Target, a pentapeptide repeat-containing protein from Clostridioides difficile: TGGEFVDCTFYGNDLADGGFTRTAFTECRFEFLGATDAEMRENDFKDCYFRGLDALRADFTGSQFEGCTLQTTVFINTNLENTMFFDCELYGATMTLANLKKAGFIKCNFRNSSATYANFT

Starting design, a 90-residue minibinder: SLDTILVFFENLLVLAVVDPDNIDDDVKNVVDVFDRAGNVLVEVPFSSALRSLEEDDESGFIRQFKEVGGDSDDVEVVRRFVRRYVESLQ

Structure prediction before any mutation:
């Protein structure tokens, strides 16, 4: 809680149905992380790399992503309310049924993603 | 290349398209507010929207946004994203 991680790598079950809140991550890697139902509220992710993240039904409310690579991330039925994505790579990301209320994207790449369909739920 | 700002609300979508090398160009730089069906409800130059948001001027973009369903919390969200973008240019 309320911590800071720099240049760390997180794998698999590091979240174990928990999560991080109000935590800053800089230049961290998240490899094949199972985050189903995880609580990830109000975190700051800067220059982070996400590979194989499964965030089914996770709660990222109020979190910010800056300069992040979120390639092929699964945000199905994920709460992304009040999030900001700044200068992020979202190639191949899936945001089907995600809650995008008050969420925004500045200078992001959505190639091959489904993010444009999620805002209508 | 053009920068985009995209902000989602329950029944509205705000899209700004801005040329970072010519931020004051009222022809290229536009803020649109769309409804769920894709109809354009509001369209103003980015410079006008920025002025309205920075000065809290209810006679411009803020008024138009509220007239089409944006509430005061929604205005604050738009202001936050626009401010963050402008910050990135400095």
């Amino acid at each position: 809680t309320g911590g800071e991680f720099v240049d760390c790598t997180f794998y698999g079950n590091d979240l174990a149905d928990g999560g991080f809140t109000r935590t800053a991550f800089t230049e961290c890697r998240f490899e094949f992380l199972g985050a189903t139902d995880a609580e990830m509220r109000e975190n700051d992710f800067k220059d982070c790399y996400f590979r194989g993240l499964d965030a089914l039904r996770a709660d990222f409310t109020g979190s910010q992503f800056e300069g992040c690579t979120l390639q092929t991330t699964v945000f199905i039925n994920t709460n992304l309310e009040n999030t900001m994505f700044f200068d992020c790579e979202l190639y191949g990301a899936t945001m089907t049924l995600a809650n995008l209320k008050k969420a925004g994207f500045i200078k992001c790449n959505f190639r091959n993603s489904s993010a444009t369909y999620a805002n209508f739920t | 290349s053009l920068d985009t700002i995209l902000v989602f609300f329950e029944n509205l979508l705000v899209l700004a398209v801005v040329d970072p090398d010519n931020i004051d160009d009222d022809v290229k730089n536009v803020v649109d507010v769309f409804d769920r069906a894709g109809n354009v409800l509001v369209e103003v130059p980015f410079s006008s929207a920025l002025r309205s948001l920075e000065e809290d001027d209810e006679s411009g973009f803020i008024r138009q946004f509220k007239e089409v369903g944006g509430d005061s919390d929604d205005v604050e969200v738009v202001r936050r994203f626009v401010r963050r973008y402008v910050e990135s240019l400095q």

The site centers on a target strand running from K102 to I106, flanked by loop residues L100, K101 and K107. Beside it lie target E66, N82, M84 and F86 in one direction, and F110 and F120 in the other. The binder's first strand pairs with the target through backbone hydrogen bonds, from T4 to target K107, L6 to target F105, and F8 to target K102 and A103. Its third helix lays F81, R84, Y85 and S88 over the neighboring surface, where R84 forms a salt bridge with target E66.

All structures here are generated by a model, and binding effects are predicted by scoring them rather than measured. Each step makes one or more swaps in the binder and is compared with the parent, the best design so far.

Q: What does I5T do in the binder's first strand?

A: Predicted affinity falls. T5 still rests against target I106, as isoleucine did, and binder S88 gains a hydrogen bond to target K107. Threonine is smaller and more polar, so it probably makes a poorer partner for the hydrocarbon side chain of I106. The starting design remains the parent.

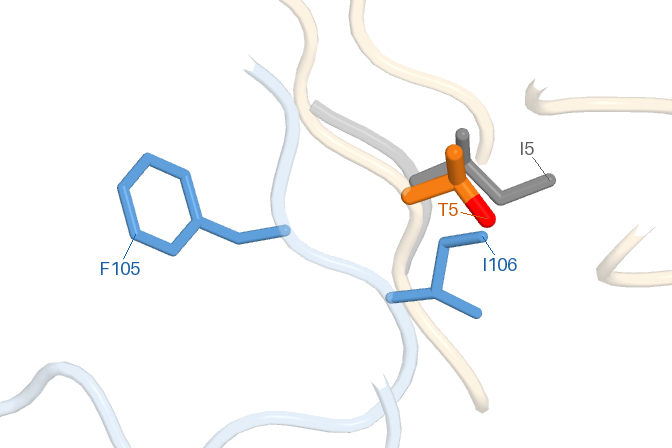
I5T beside target F105 and I106, with the old side chain gray, the new one orange and target residues blue. The close-ups each come from a single predicted structure, whose polar contacts are dashed; only those that persist from model to model count as bonds in the text.

Q: How does L6W + F9Y + F81S fare, spanning the first strand, the following loop and the third helix?

A: Predicted binding is much weaker. The model cannot place this variant reliably, so there are no new contacts to read. In the parent, F9 leans on target K102, and F81 covers target M84, A103, G104 and I106. Serine would leave much of that nonpolar patch uncovered, a plausible cause, though the other swaps may contribute.

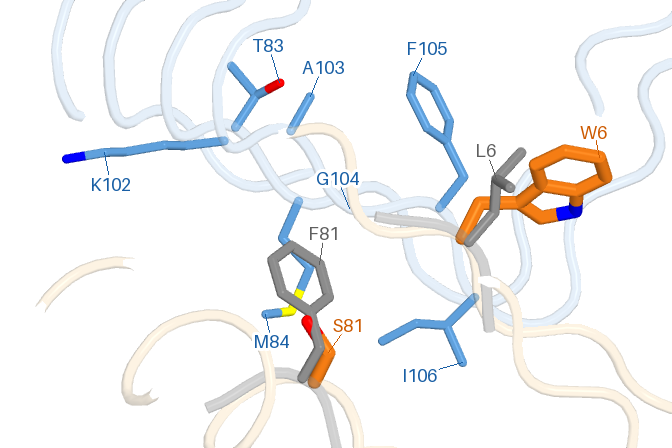
F81S and L6W near target M84 and the strand from K102 to I106.

Q: What comes of L6H + V77W + F81N, one swap in the first strand and two in the third helix?

A: The variant is inferior by the score, despite several added contacts. H6 keeps the backbone bond and lies against target F105 and F110, while W77 reaches target N82 as well as K102. Elsewhere, binder L13 meets target F120, and binder D73 forms a salt bridge with target K102. N81, however, retains only I106 from the patch that phenylalanine covered. That central loss may outweigh the gains around it.

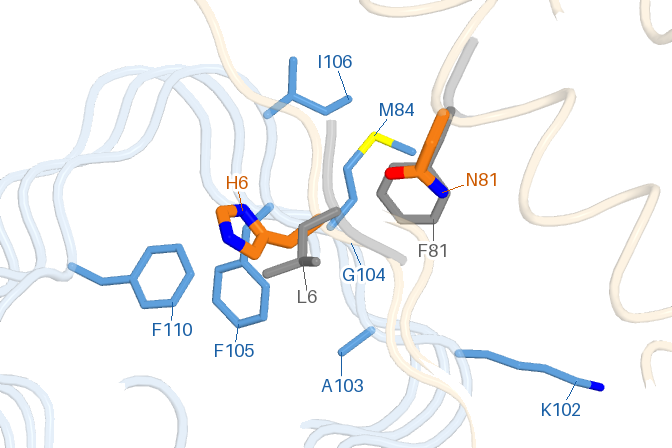
F81N and L6H with target M84, F105, I106 and F110.

Q: What about D3K + F9K + F81M, again in the first strand, its loop and the third helix?

A: Predicted affinity drops sharply, and no dependable binding arrangement emerges. Binder D3 sat against target K107 and binder F9 against target K102, so both new lysines could face a like charge. Methionine stays nonpolar at 81 but lacks the flat ring. Any of these changes could be responsible.

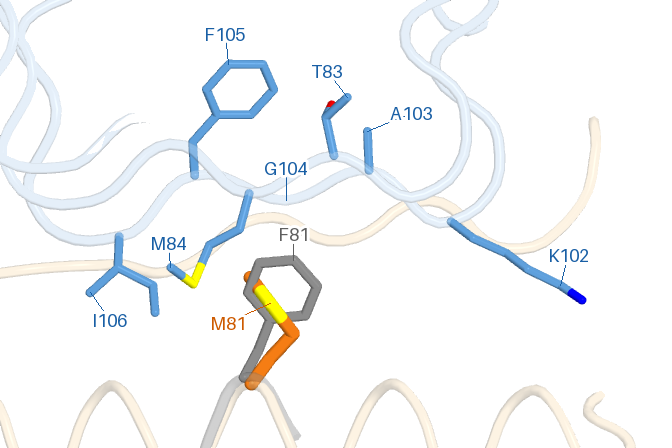
F81M, laid onto the earlier design's pose, near target M84, A103, G104 and I106.

Q: What happens with L6K alone, in the first strand?

A: Predicted binding is stronger, and this variant becomes the parent. K6 makes the same backbone hydrogen bond to target F105 that leucine made, a bond that needs no particular side chain. The new contact appears elsewhere, with binder loop residue R36 settling against target F120. The contacts at position 6 itself do not explain the gain.

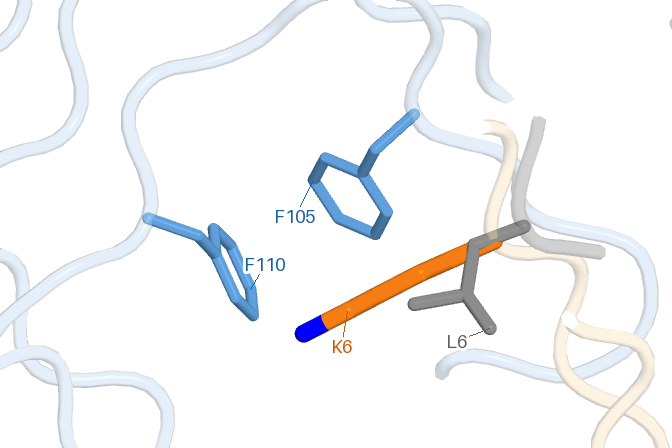
L6K next to target F105 and F110.

Q: With K6 carried forward, what is the effect of V7A + F8Y + R36L, in the first strand and a separate loop?

A: The combination is predicted to be damaging. A7, like valine, only grazes target A103 and G104. Y8 preserves the backbone bonds and the packing against target L100 and F105, and adds target F120. L36 keeps F120 but loses target Y117, which the parent's arginine also touches. Shortening that side chain may cost useful contact, or the tyrosine hydroxyl may suit its nonpolar surroundings poorly; this step cannot tell them apart.

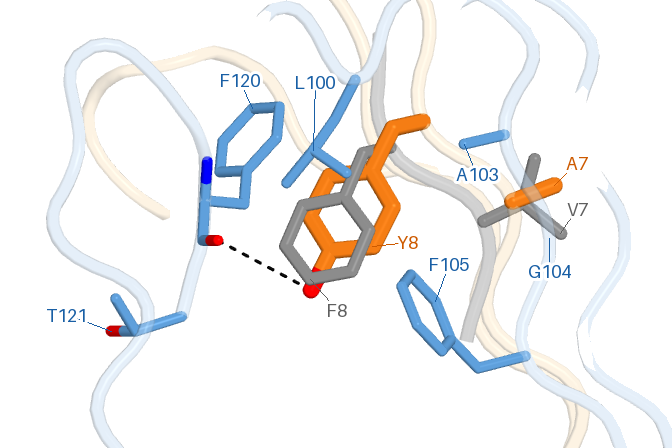
F8Y and V7A among target L100, A103, G104, F105 and F120.

Q: How does V7H + R36V + Y85V compare, in the first strand, a loop and the third helix?

A: It is far inferior by the score, and its position on the target is uncertain. In the parent, R36 lies on target Y117 and F120, and Y85 on target I106 and K107. Valine probably lacks the reach to replace either. Histidine also adds bulk at 7, close to target A103 and G104.

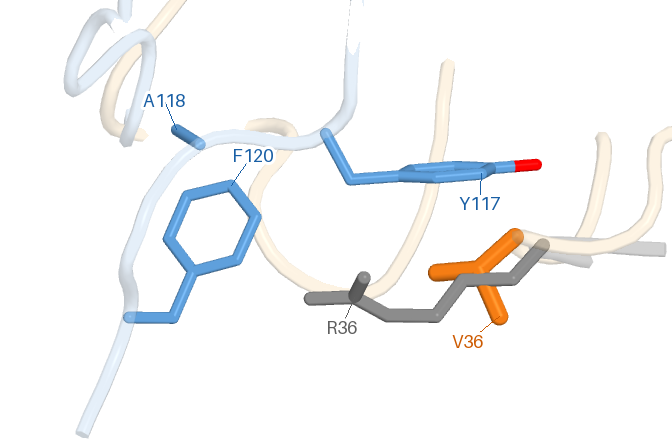
R36V, laid onto the earlier design's pose, beside target Y117, A118 and F120.

Q: What follows from V7R in the first strand together with two third-helix swaps, giving V7R + V77Q + F81L?

A: Predicted affinity falls steeply, with no trustworthy model of the complex. V77 had rested on target K102, and leucine at 81 may cover the patch around target G104 less fully than a ring does. Arginine at 7 brings a long, charged side chain near target A103 and G104. Their separate effects are unknown.

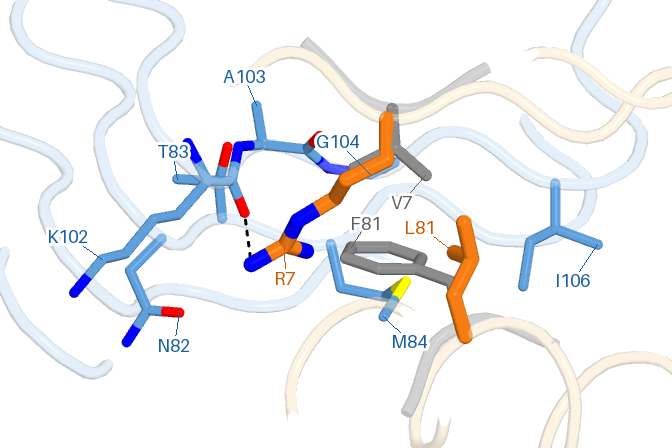
F81L and V7R near target M84, K102, A103, G104 and I106.

Q: And K6I + E10I + D35L, in the first strand and two loops?

A: Predicted binding is far weaker, and the model settles on no clear placement. In the parent, K6 bonds to target F105 through its backbone, E10 just brushes target F120, and D35 has no lasting target contact. These contacts do little to explain the loss. Replacing three charged residues with greasy ones might disturb the binder's own surface or loop shapes.

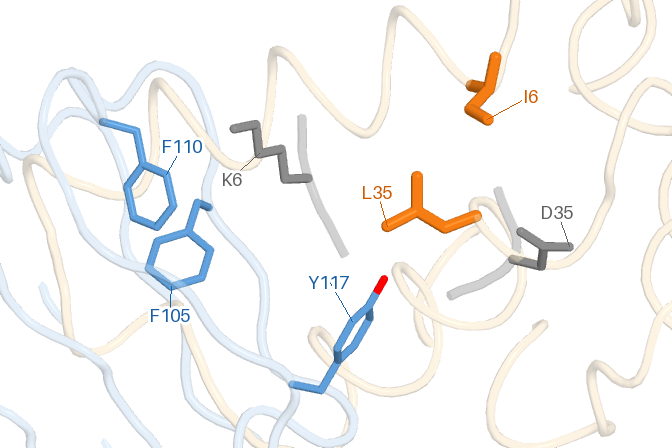
K6I and D35L, laid onto the earlier design's pose, with target F105, F110 and Y117.

Q: What is the result of T4S + K6T + F81W, in the first strand and third helix?

A: These swaps are predicted to be severely damaging, leaving the binding arrangement unresolved. Serine and threonine could in principle keep the backbone bonds to target K107 and F105. Tryptophan is aromatic but larger than phenylalanine and may not fit between target M84 and I106, although it is not tested alone.

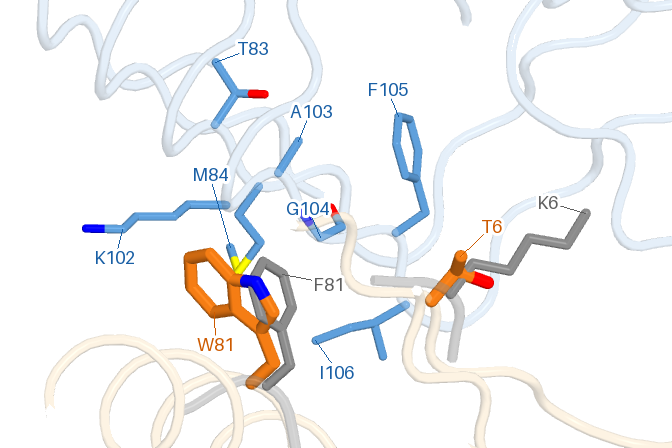
F81W and K6T with target M84, G104, F105 and I106.

Q: What does F81V do by itself, in the third helix?

A: Predicted affinity falls a long way. V81 still touches target I106 but no longer reaches M84, A103 or G104. Here the loss can be assigned to position 81. Alanine and glycine leave the target surface low at this spot, and valine, though nonpolar, appears too short to fill the space above them.

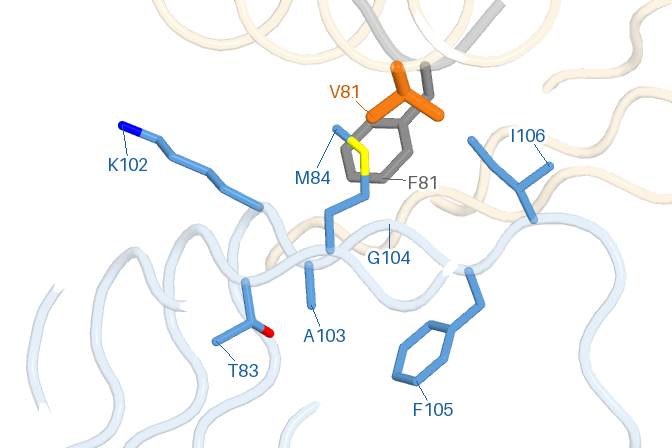
F81V over target M84, A103, G104 and I106.

Q: How does F81Q fare at the same position?

A: Predicted binding is again much weaker. Q81 reaches target M84, G104 and I106, missing only A103, and binder R80 gains contact with target M84. Length alone therefore seems insufficient, perhaps because a flexible side chain ending in a polar amide is costly to bury here. Together with valine, this suggests that the patch favors a broad nonpolar face.

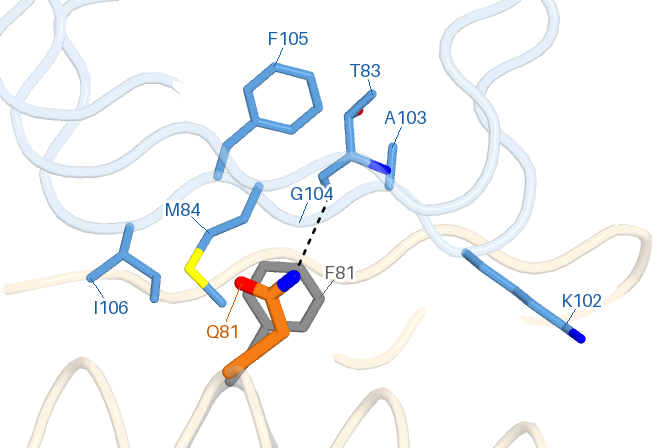
F81Q over target M84, A103, G104 and I106.

Q: What changes with K6Y, in the first strand?

A: The swap is predicted to be tolerated, scoring about level with the parent, which keeps K6. Y6 holds the backbone bond and adds ring packing against target F105 and F110. The extra contact brings no clear benefit. Since lysine and tyrosine do about equally well and leucine less well, side-chain packing does not seem to decide this position.

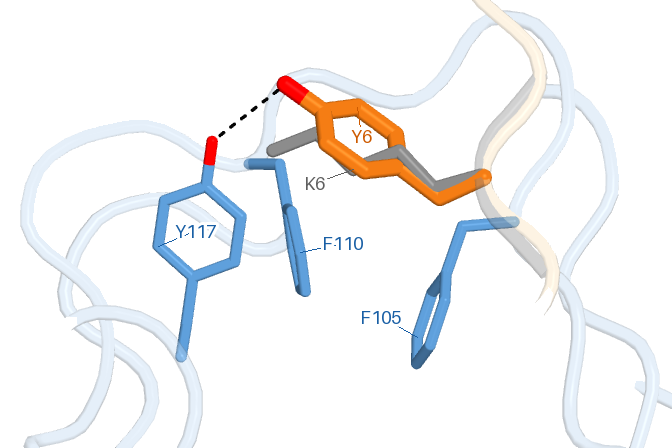
K6Y beside target F105, F110 and Y117.

Q: What comes of F8R + E10R + F81V, in the first strand, its loop and the third helix?

A: The variant is greatly inferior by the score and cannot be placed with confidence. F81V already causes a large predicted loss alone, so the arginines need not be to blame, but they do not rescue it. R8 would put a charge where phenylalanine lay against target L100 and F105, and R10 might repel target K101.

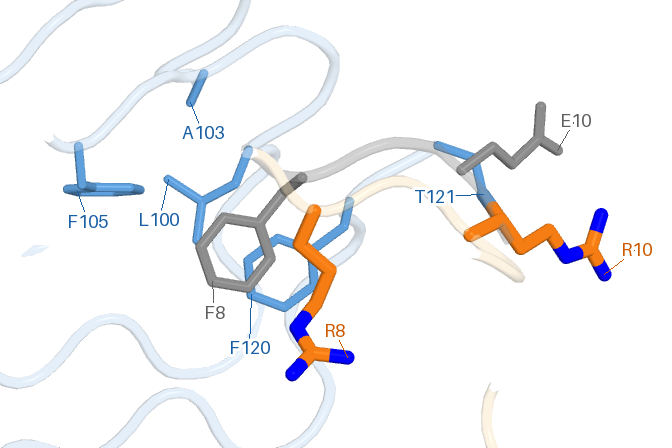
F8R and E10R near target L100, F105 and F120.

Q: How about K6F + F81S + S88Y, in the first strand and third helix?

A: Predicted affinity plunges, and the modelled complex is unreliable. Tyrosine was tolerated at 6, which makes phenylalanine there a less likely cause. Serine at 81 again removes the ring over target G104, and tyrosine at 88 could crowd target F86, which the small S88 already touches.

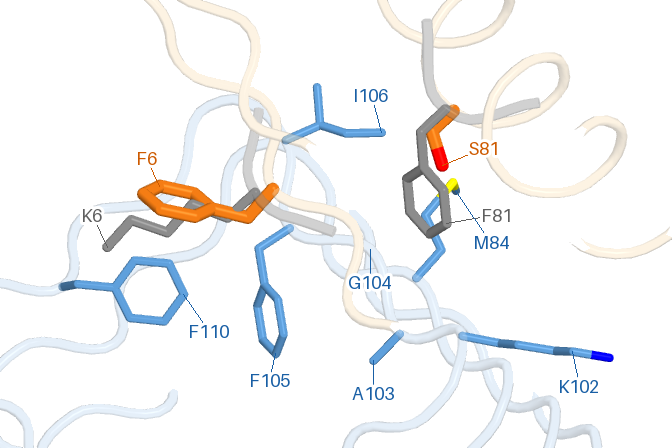
F81S and K6F with target M84, G104, F105, I106 and F110.

Q: What is the effect of E10D + L13K + D32S, in a loop and the second and third strands?

A: The combination is predicted to be advantageous and becomes the parent. Where E10 only skimmed target F120, the shorter D10 lies against target K101 and forms a salt bridge with it. K13 rests on target F120, which L13 did not steadily touch in the parent; lysine's hydrocarbon stem can suit an aromatic ring. Position 32 makes no persistent target contact before or after. The new contacts plausibly help, but no swap is isolated.

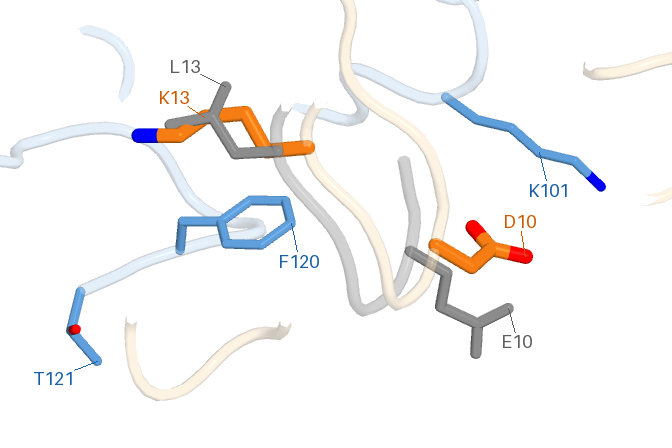
E10D and L13K with target K101, F120 and T121.

The best design overall carries L6K + E10D + L13K + D32S. Its predicted binding is much stronger than that of the starting design, and its interface is modelled with confidence.

Final design: SLDTIKVFFDNLKVLAVVDPDNIDDDVKNVVSVFDRAGNVLVEVPFSSALRSLEEDDESGFIRQFKEVGGDSDDVEVVRRFVRRYVESLQ

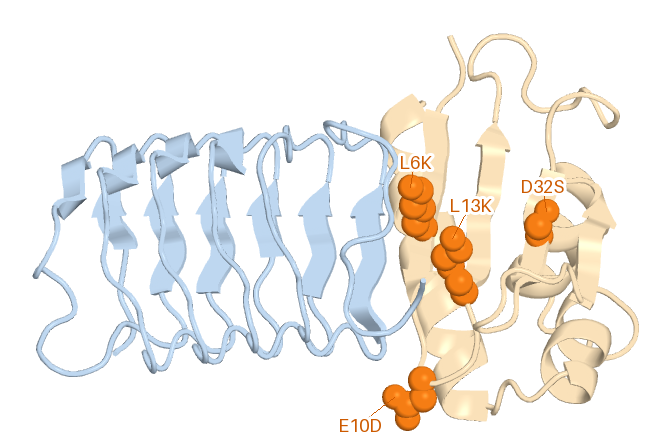
The whole final complex, with the target pale blue, the binder pale orange and side chains that differ from the start as orange spheres.

The predictions favor a binder that pairs its backbone with the target from K102 to K107, through positions 4, 6 and 8, and covers the adjoining nonpolar patch with a helix. The clearest preference is phenylalanine at binder 81, over target M84, A103, G104 and I106. Valine and glutamine each cause a large predicted loss, and every combination that replaces it also scores lower. Isoleucine is favored over threonine at binder 5, against target I106, and lysine or tyrosine over leucine at 6.

The best design also keeps F8 against target L100, F105 and F120, Y85 against target I106 and K107, and the salt bridge from R84 to target E66, though none is tested alone. At the rim, the predictions favor a combination with aspartate at binder 10 facing target K101, and the long side chains of K13 and R36 against target F120. They argue against small or polar residues over the central patch, and against giving up coverage there for extra contacts at the edges.